Reading a minibinder's interface with a Saccharothrix anti-sigma factor antagonist

The surface in question belongs to an anti-sigma factor antagonist from Saccharothrix. It is mostly helical, with a few loop residues alongside, and it mixes hydrocarbon side chains with small hydroxyl-bearing ones and the occasional charge. A 65-residue minibinder covers it using its first and third helices. Every structure and every effect on binding described here is computed, and none has been measured.

The target sequence: MAEQPDVERALSLETTETDGVVVVAVVGEVDMATSPPVRAEVSRRLDARPAALVLDLRRVVFFGTTGISMLVEAEHHARRLGVPLGIAANQACVLRPLAATEVDTLLTVRPDPAAAIEAVLPESQ

The starting binder: SPPTKEDLVYAVLPLVDYALAEGRSLTKEELREVLKKYAPGLAGVDIDKAHELFNKLYEEYEEQR

Predicted structure:
């Protein structure tokens, strides 16, 4: 068994896939120390060209400046691949920095993952 | 070619982090000097707009901390 060092980072990820849509749920604090694994997971999932990717931030309790750049980078990456990207968030700690930078105008932000999926995929089933 | 709005955001974000770590805001002149030194490719940004964005973000994050 590998020995676990003192876990100082306060972030976890849970990725699920349903009907070709990947949802990456982020839990905890997004800052310079914790954003690299989020960036890596989002990049890896986008590179597989899913039908869409949703980054679920509803359980984020701190959204530092690195989170803003992370979302811009993810949007650019997604657009380069033709993959729709949605952001699920409903709390002030995420929404206010995005509004202050107007980055929210570059993104598809909805209150929950289902709304984000609906917004980025034309559902004709 | 002039800097875009995204260039402005990218230039300002690290400066907000720096200011929060120092526990104090930055003046417009301090912002200009830091941009010139650490992001010379963005030295052409409108410093008034950069400082305005900086203040909005600094206030937002200071309120959360």

Each candidate carries one replacement in the binder and is compared with the reference, the best design up to that point. At first, the reference is the starting binder.

1. Which word suits the predicted binding of V16N, stronger or weaker? Weaker, by a wide margin. In the binder's first helix, Val16 rests against the target's Thr65, whereas asparagine makes no lasting contact with the target. A threonine offers a methyl group as well as a hydroxyl, and valine's branched hydrocarbon is a natural partner for that methyl. The likely lesson is that a polar amide cannot stand in for this small nonpolar contact.

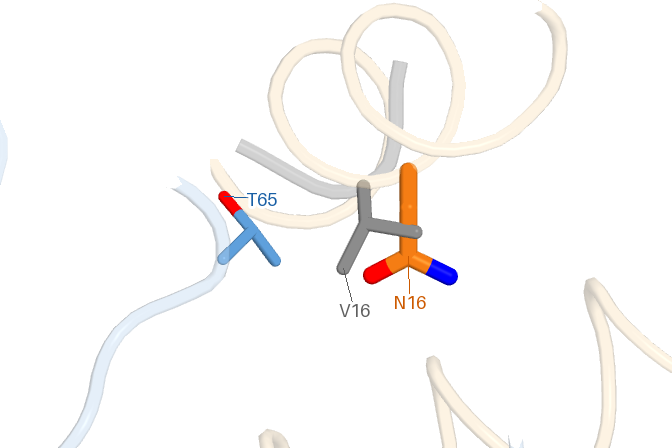
V16N beside the target's Thr65, with the old side chain in gray, the new one in orange and target residues in blue. The close-ups each come from a single predicted structure, whose polar contacts are dashed; the text counts only contacts that most of the models share.

2. Is E60R expected to retain, exceed or fall short of the binding of the reference? It falls short. Glu60, in the binder's third helix, lies along the target's Arg96 and forms a salt bridge with it. Arginine still lies against Arg96 and also reaches the target's Pro97, but it puts one positive charge next to another. That repulsion is a plausible cause of the decline. Elsewhere, the binder's Leu13 loses touch with the target's Thr65.

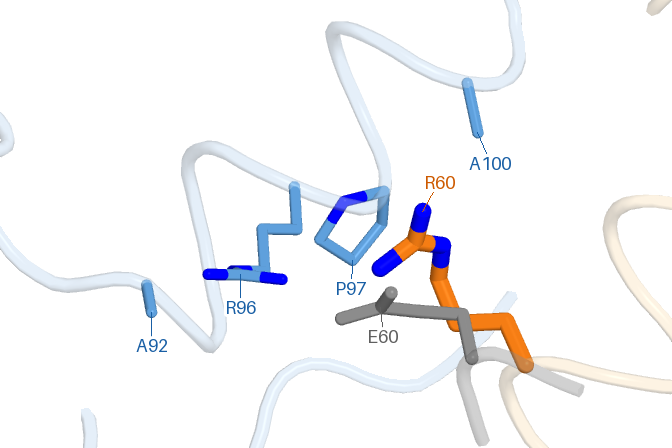
E60R with the target's Ala92, Arg96, Pro97 and Ala100.

3. How is predicted binding affected by Y10L? Positively. Tyr10 of the binder's first helix leans on the target's Val72. Leucine keeps that contact and adds one with the target's Ser69, roughly a helical turn away. A compact aliphatic side chain may settle against this stretch of helix more easily than a broad, rigid ring. Y10L is carried forward, and this candidate becomes the reference.

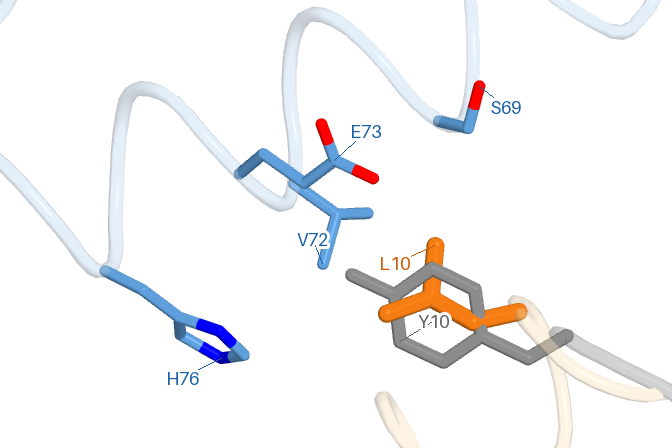
Y10L with the target's Ser69, Val72, Glu73 and His76.

4. Does Y61E make the modelled association between binder and target less stable? Yes, much less stable. Tyr61, in the binder's third helix, covers the target's Phe63, Gly64, Thr65 and Pro97 and hydrogen-bonds to the backbone of Phe63. Glutamate manages only a hydrogen bond to the backbone of Thr65. The damage also spreads, as the binder's Leu10, Asp17 and Glu60 stop packing against the target's Ser69, Thr65 and Arg96, respectively. A polar bond alone seems a poor exchange for a ring that spans the loop and its neighboring helices.

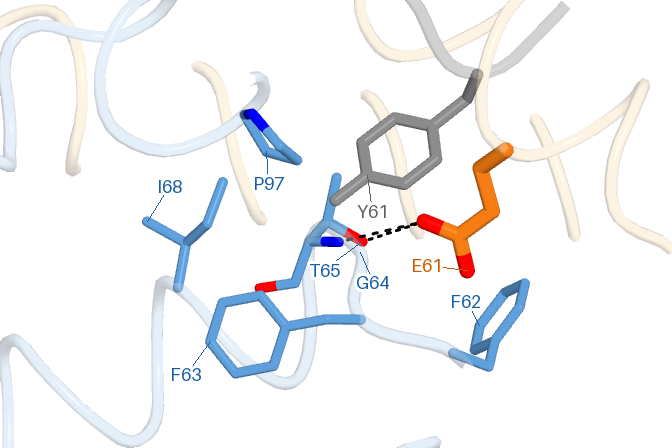
Y61E with the target's Phe62, Phe63, Gly64, Thr65, Ile68 and Pro97.

5. Does Y61A affect how the binder is predicted to bind? It seems to: binding weakens sharply. Alanine cuts the side chain back to a methyl group, removing both the ring that covers the target's Phe63, Gly64, Thr65 and Pro97 and the hydroxyl available for hydrogen bonding. The binder can no longer be placed reliably on the target, so there are no new contacts to interpret. Since a small neutral residue also fares badly, glutamate's charge is probably not the whole explanation for the previous result.

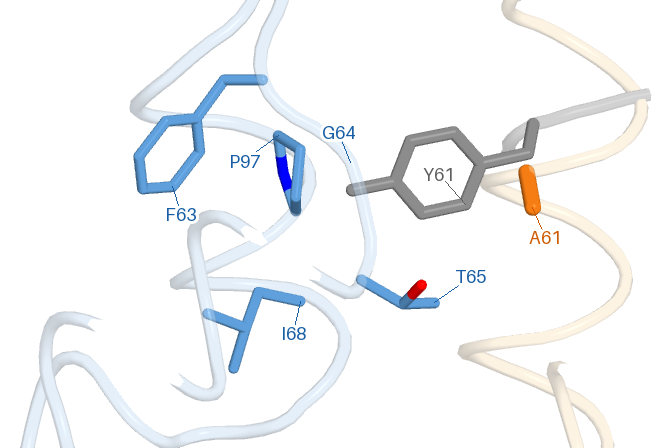
Y61A with the target's Phe63, Gly64, Thr65, Ile68 and Pro97.

6. Does L10P leave predicted binding intact? No, it impairs binding. The binder's Leu10 touches the target's Ser69 and Val72, while proline holds no consistent contact with the target. Proline's side chain loops back onto its own backbone, which limits its reach and removes the amide hydrogen that a helix uses for internal bonding. Lost packing, a disturbed first helix or both could be responsible.

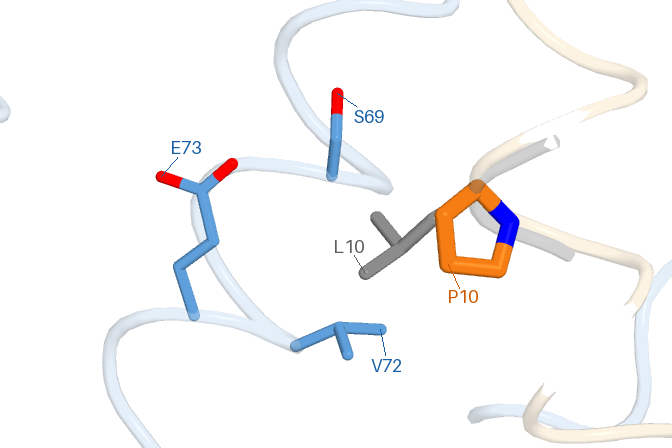
L10P with the target's Ser69, Val72 and Glu73.

7. Should we expect stronger or weaker binding from L13Y? Far weaker. Leu13, in the binder's first helix, sits among the target's Thr65, Ile68 and Ser69. Tyrosine keeps Thr65 and Ser69, adds the target's Thr66 and even hydrogen-bonds to Ser69, but it gives up Ile68. The binder's Asp17 also stops packing against Thr65. The ring appears to be the wrong shape for a spot where leucine reaches a hydrophobic partner, and the new hydrogen bond does not make up the difference.

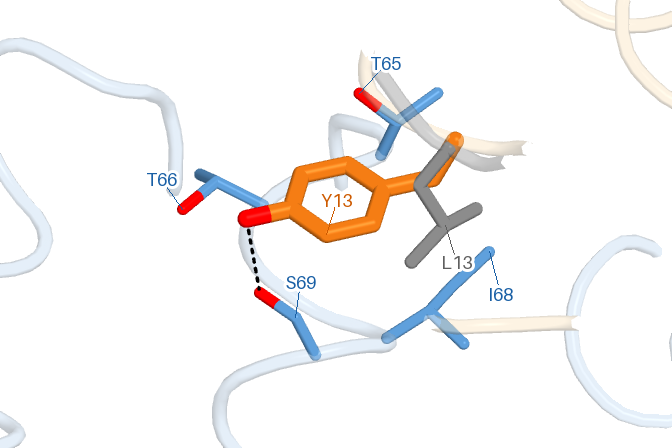
L13Y with the target's Thr65, Thr66, Ile68 and Ser69.

8. In the prediction, does D17I match the binding of the reference, surpass it or fall below it? It falls far below. Asp17, a turn along the binder's first helix from Leu13, both touches the target's Thr65 and hydrogen-bonds to it. Isoleucine's side chain cannot form such a bond, and the calculation finds no trustworthy arrangement of the complex. It is reasonable to infer that Thr65 needs a polar partner here, even though it takes a nonpolar one at neighboring binder position 16.

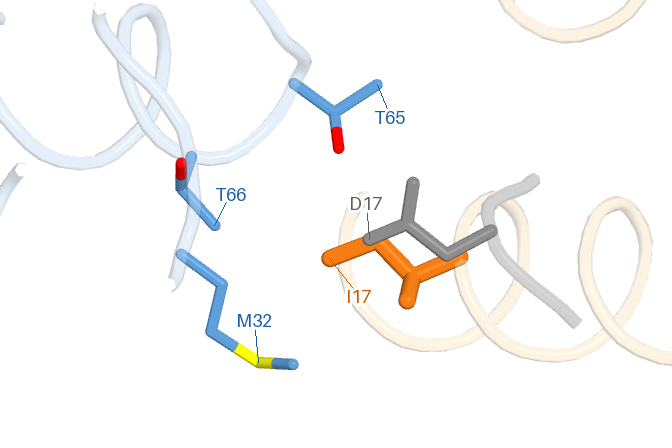
D17I with the target's Met32, Thr65 and Thr66.

9. What does K56H do to computed binding? It lowers it. Lys56, in the binder's third helix, rests on the target's Ala100, and histidine does the same, so the contacts do not explain the decline. Histidine is shorter, usually uncharged and less inclined to form a helix than lysine, but this candidate cannot tell us whether any of those differences is responsible.

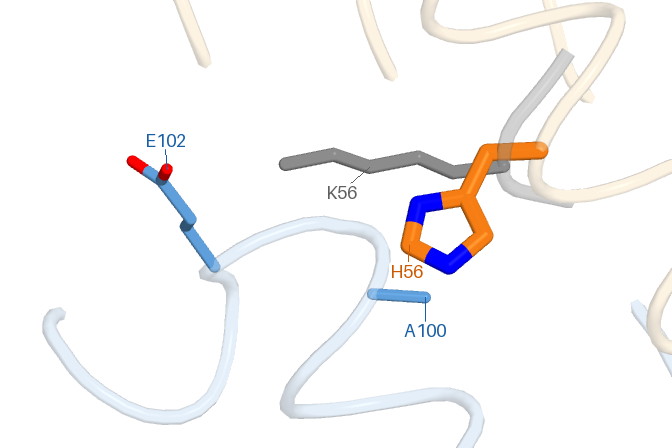
K56H with the target's Ala100 and Glu102.

10. Is the complex predicted to be less stable with V9E? Yes, considerably. Val9, in the binder's first helix, nestles against the target's Thr101 and Val103, and glutamate retains only Thr101. The binder's Leu13 gains a backbone hydrogen bond to the target's Thr65, but its Asp17 loses both packing and hydrogen bonding there, and its Glu6 leaves the target's Leu106. A carboxylate is costly to shield from water, and putting one on this largely nonpolar patch probably shifts the whole helix.

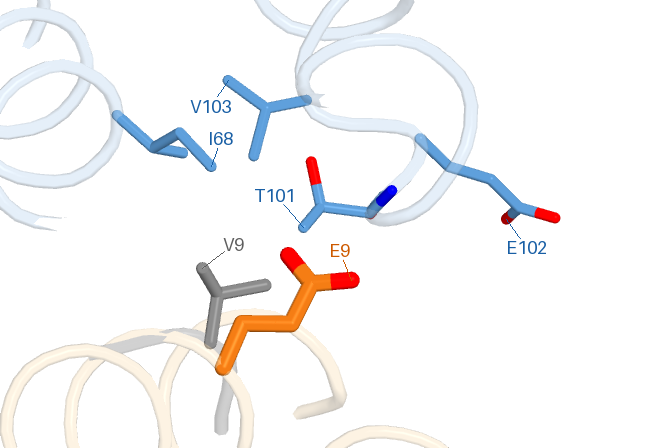
V9E with the target's Ile68, Thr101, Glu102 and Val103.

11. Does E60V make a difference to modelled binding? It seems to: binding improves. The binder's Glu60 gives up its salt bridge to the target's Arg96, while valine stays against that residue and adds the target's Pro97. Nearby, the binder's Leu57 gains the target's Ile68 and Pro97, and its Tyr61 gains a hydrogen bond to the backbone of the target's Thr65. Arginine also reached Pro97 from position 60, but brought a like charge with it. A compact neutral side chain apparently lets the third helix seat more closely, which may be worth more than an exposed salt bridge. The reference now carries Y10L/E60V.

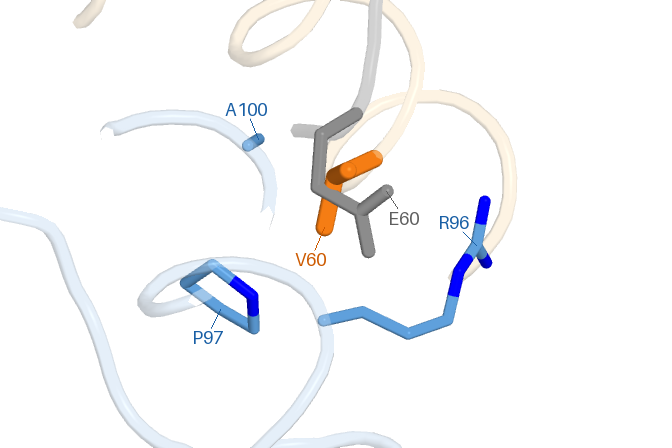
E60V with the target's Arg96, Pro97 and Ala100.

12. Does predicted binding come through L13A unharmed? No, it is impaired. Of the three target residues that the binder's Leu13 touches, alanine keeps Thr65, adding a backbone hydrogen bond to it, and loses Ile68 and Ser69. The binder's Val9 picks up the target's Val103, while its Tyr61 loses a hydrogen bond to the backbone of the target's Gly64. Alanine presumably leaves unfilled space. Like tyrosine, it fails to reach Ile68.

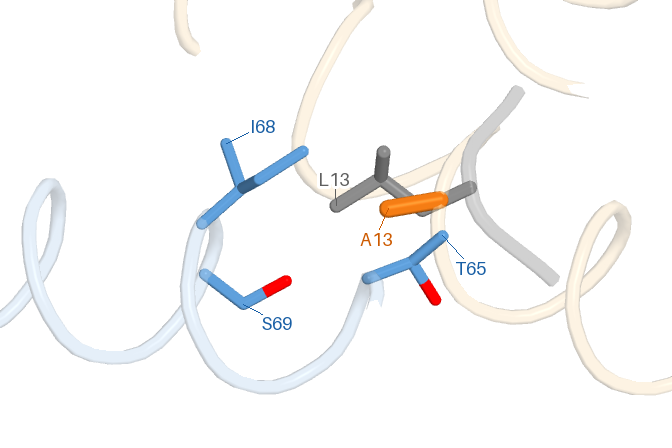
L13A with the target's Thr65, Ile68 and Ser69.

13. With Val60 now in the binder, is predicted binding stronger or weaker for L13Y? Much weaker, as before. Tyrosine touches the target's Thr65 and Ser69 and hydrogen-bonds to the latter, again missing the contact that leucine makes with the target's Ile68. This time the binder's Tyr61 also loses its hydrogen bonds to the target backbone at Gly64 and Thr65. Both binder helices meet Thr65, so excess bulk on one may well unseat the other. At this position, too large proves more costly than too small.

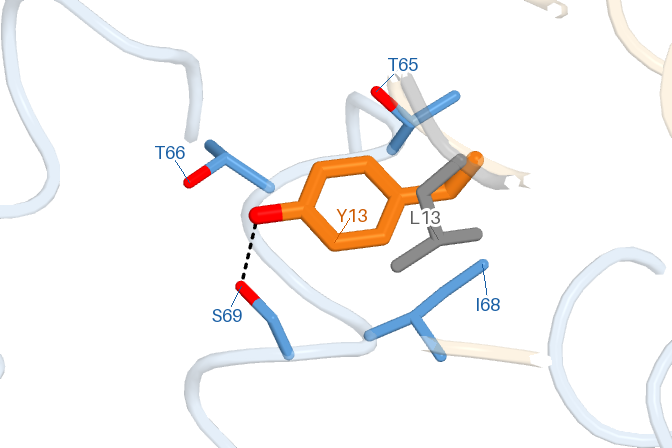
L13Y in the Val60 background, with the target's Thr65, Thr66, Ile68 and Ser69.

14. Does E6I retain, exceed or fall short of the computed binding of the reference? It retains it, more or less. Glu6, near the start of the binder's first helix, hydrogen-bonds to the target's His76 and lies against both His76 and Leu106. Isoleucine only grazes those two and the target's Val72 and Val103. Either the hydrogen bond contributes little at this edge of the interface, or the light nonpolar contacts offset its loss. With no clear gain, the reference keeps Glu6.

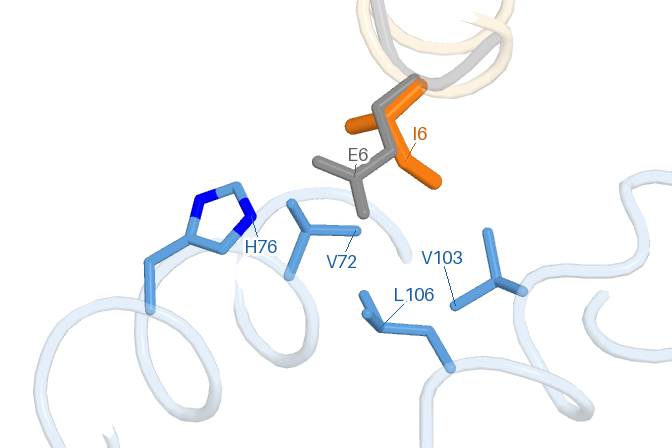
E6I with the target's Val72, His76, Val103 and Leu106.

15. How does predicted binding respond to L57D? Very badly. Leu57, in the binder's third helix, fits among the target's Ile68, Pro97 and Thr101. With aspartate in its place, the model gives no dependable position for the binder. Aspartate is shorter, charged and a poor helix former, so it likely forfeits the packing while bringing a charge into hydrophobic surroundings.

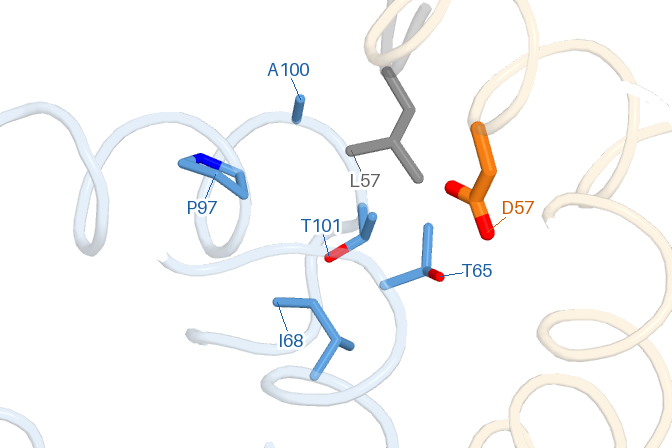
L57D with the target's Thr65, Ile68, Pro97, Ala100 and Thr101.

16. Is Y61V predicted to loosen the association? Yes, greatly. In this reference, the binder's Tyr61 hydrogen-bonds to the target backbone at Phe63, Gly64 and Thr65 and covers Gly64, Thr65 and Pro97. Valine touches only Gly64. The binder's Gln64 finds the target's Cys93, packing against it and bonding to its backbone, but this does not rescue the candidate. With glutamate, alanine and valine all faring so poorly, the position seems to need tyrosine's reach, ring and hydroxyl, though their separate contributions remain untested.

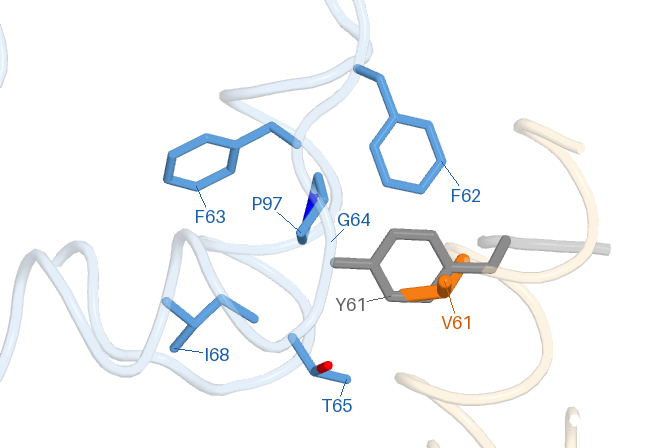
Y61V with the target's Phe62, Phe63, Gly64, Thr65, Ile68 and Pro97.

17. Does P14V alter how the binder is expected to bind? It seems to: binding improves. Neither proline nor valine at position 14 of the binder's first helix keeps a regular contact with the target, so the effect looks indirect. The binder's Lys5 exchanges a salt bridge with the target's Glu102 for a hydrogen bond to its Thr105. The binder's Glu6 gains the target's Val72, its Val9 moves from the target's Thr101 to Val103, and its Leu10 leaves the target's Ser69. Removing a proline restores a backbone hydrogen-bond donor, which may let the helix adopt a more favorable shape. P14V is kept in the new reference.

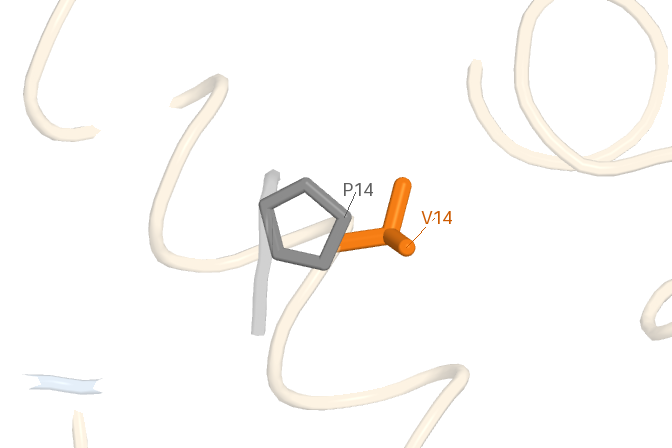
P14V, with no target residue close enough to be drawn.

The best design overall therefore carries Y10L/P14V/E60V. Its predicted binding is far better than that of the starting binder, and its interface is modelled with confidence.

The final binder: SPPTKEDLVLAVLVLVDYALAEGRSLTKEELREVLKKYAPGLAGVDIDKAHELFNKLYEVYEEQR

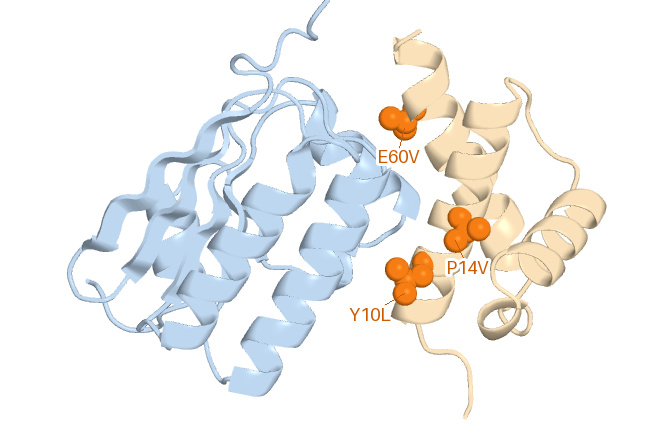
The whole final complex, with the target in pale blue, the binder in pale orange and the side chains that differ from the start as orange spheres.

What, then, does this target want from a binder? The predictions favor close coverage of its Thr65, Ile68 and Pro97 by both helices. From the binder's first helix, that means a medium-sized aliphatic residue, Leu13, reaching the target's Ile68, with nonpolar Val16 and hydrogen-bonding Asp17 sharing the target's Thr65. Val9 supplies a small hydrophobic partner for the target's Val103. From the third helix, the predictions favor Leu57 among the target's Ile68, Pro97 and Thr101, Tyr61 bonded to the target backbone from Phe63 to Thr65, and compact, neutral Val60 against the target's Arg96 and Pro97.

Around that core, they prefer leucine at binder position 10, although it has no steady target contact in the final model, and lysine over histidine at 56, while position 6 accepts glutamate or isoleucine. They disfavor acidic side chains at binder positions 9, 57 and 61, a positive charge at 60, proline at 10 or 14, and tyrosine or alanine at 13. They also weigh against shrinking the binder's Tyr61, making its position 16 polar or making its position 17 hydrophobic.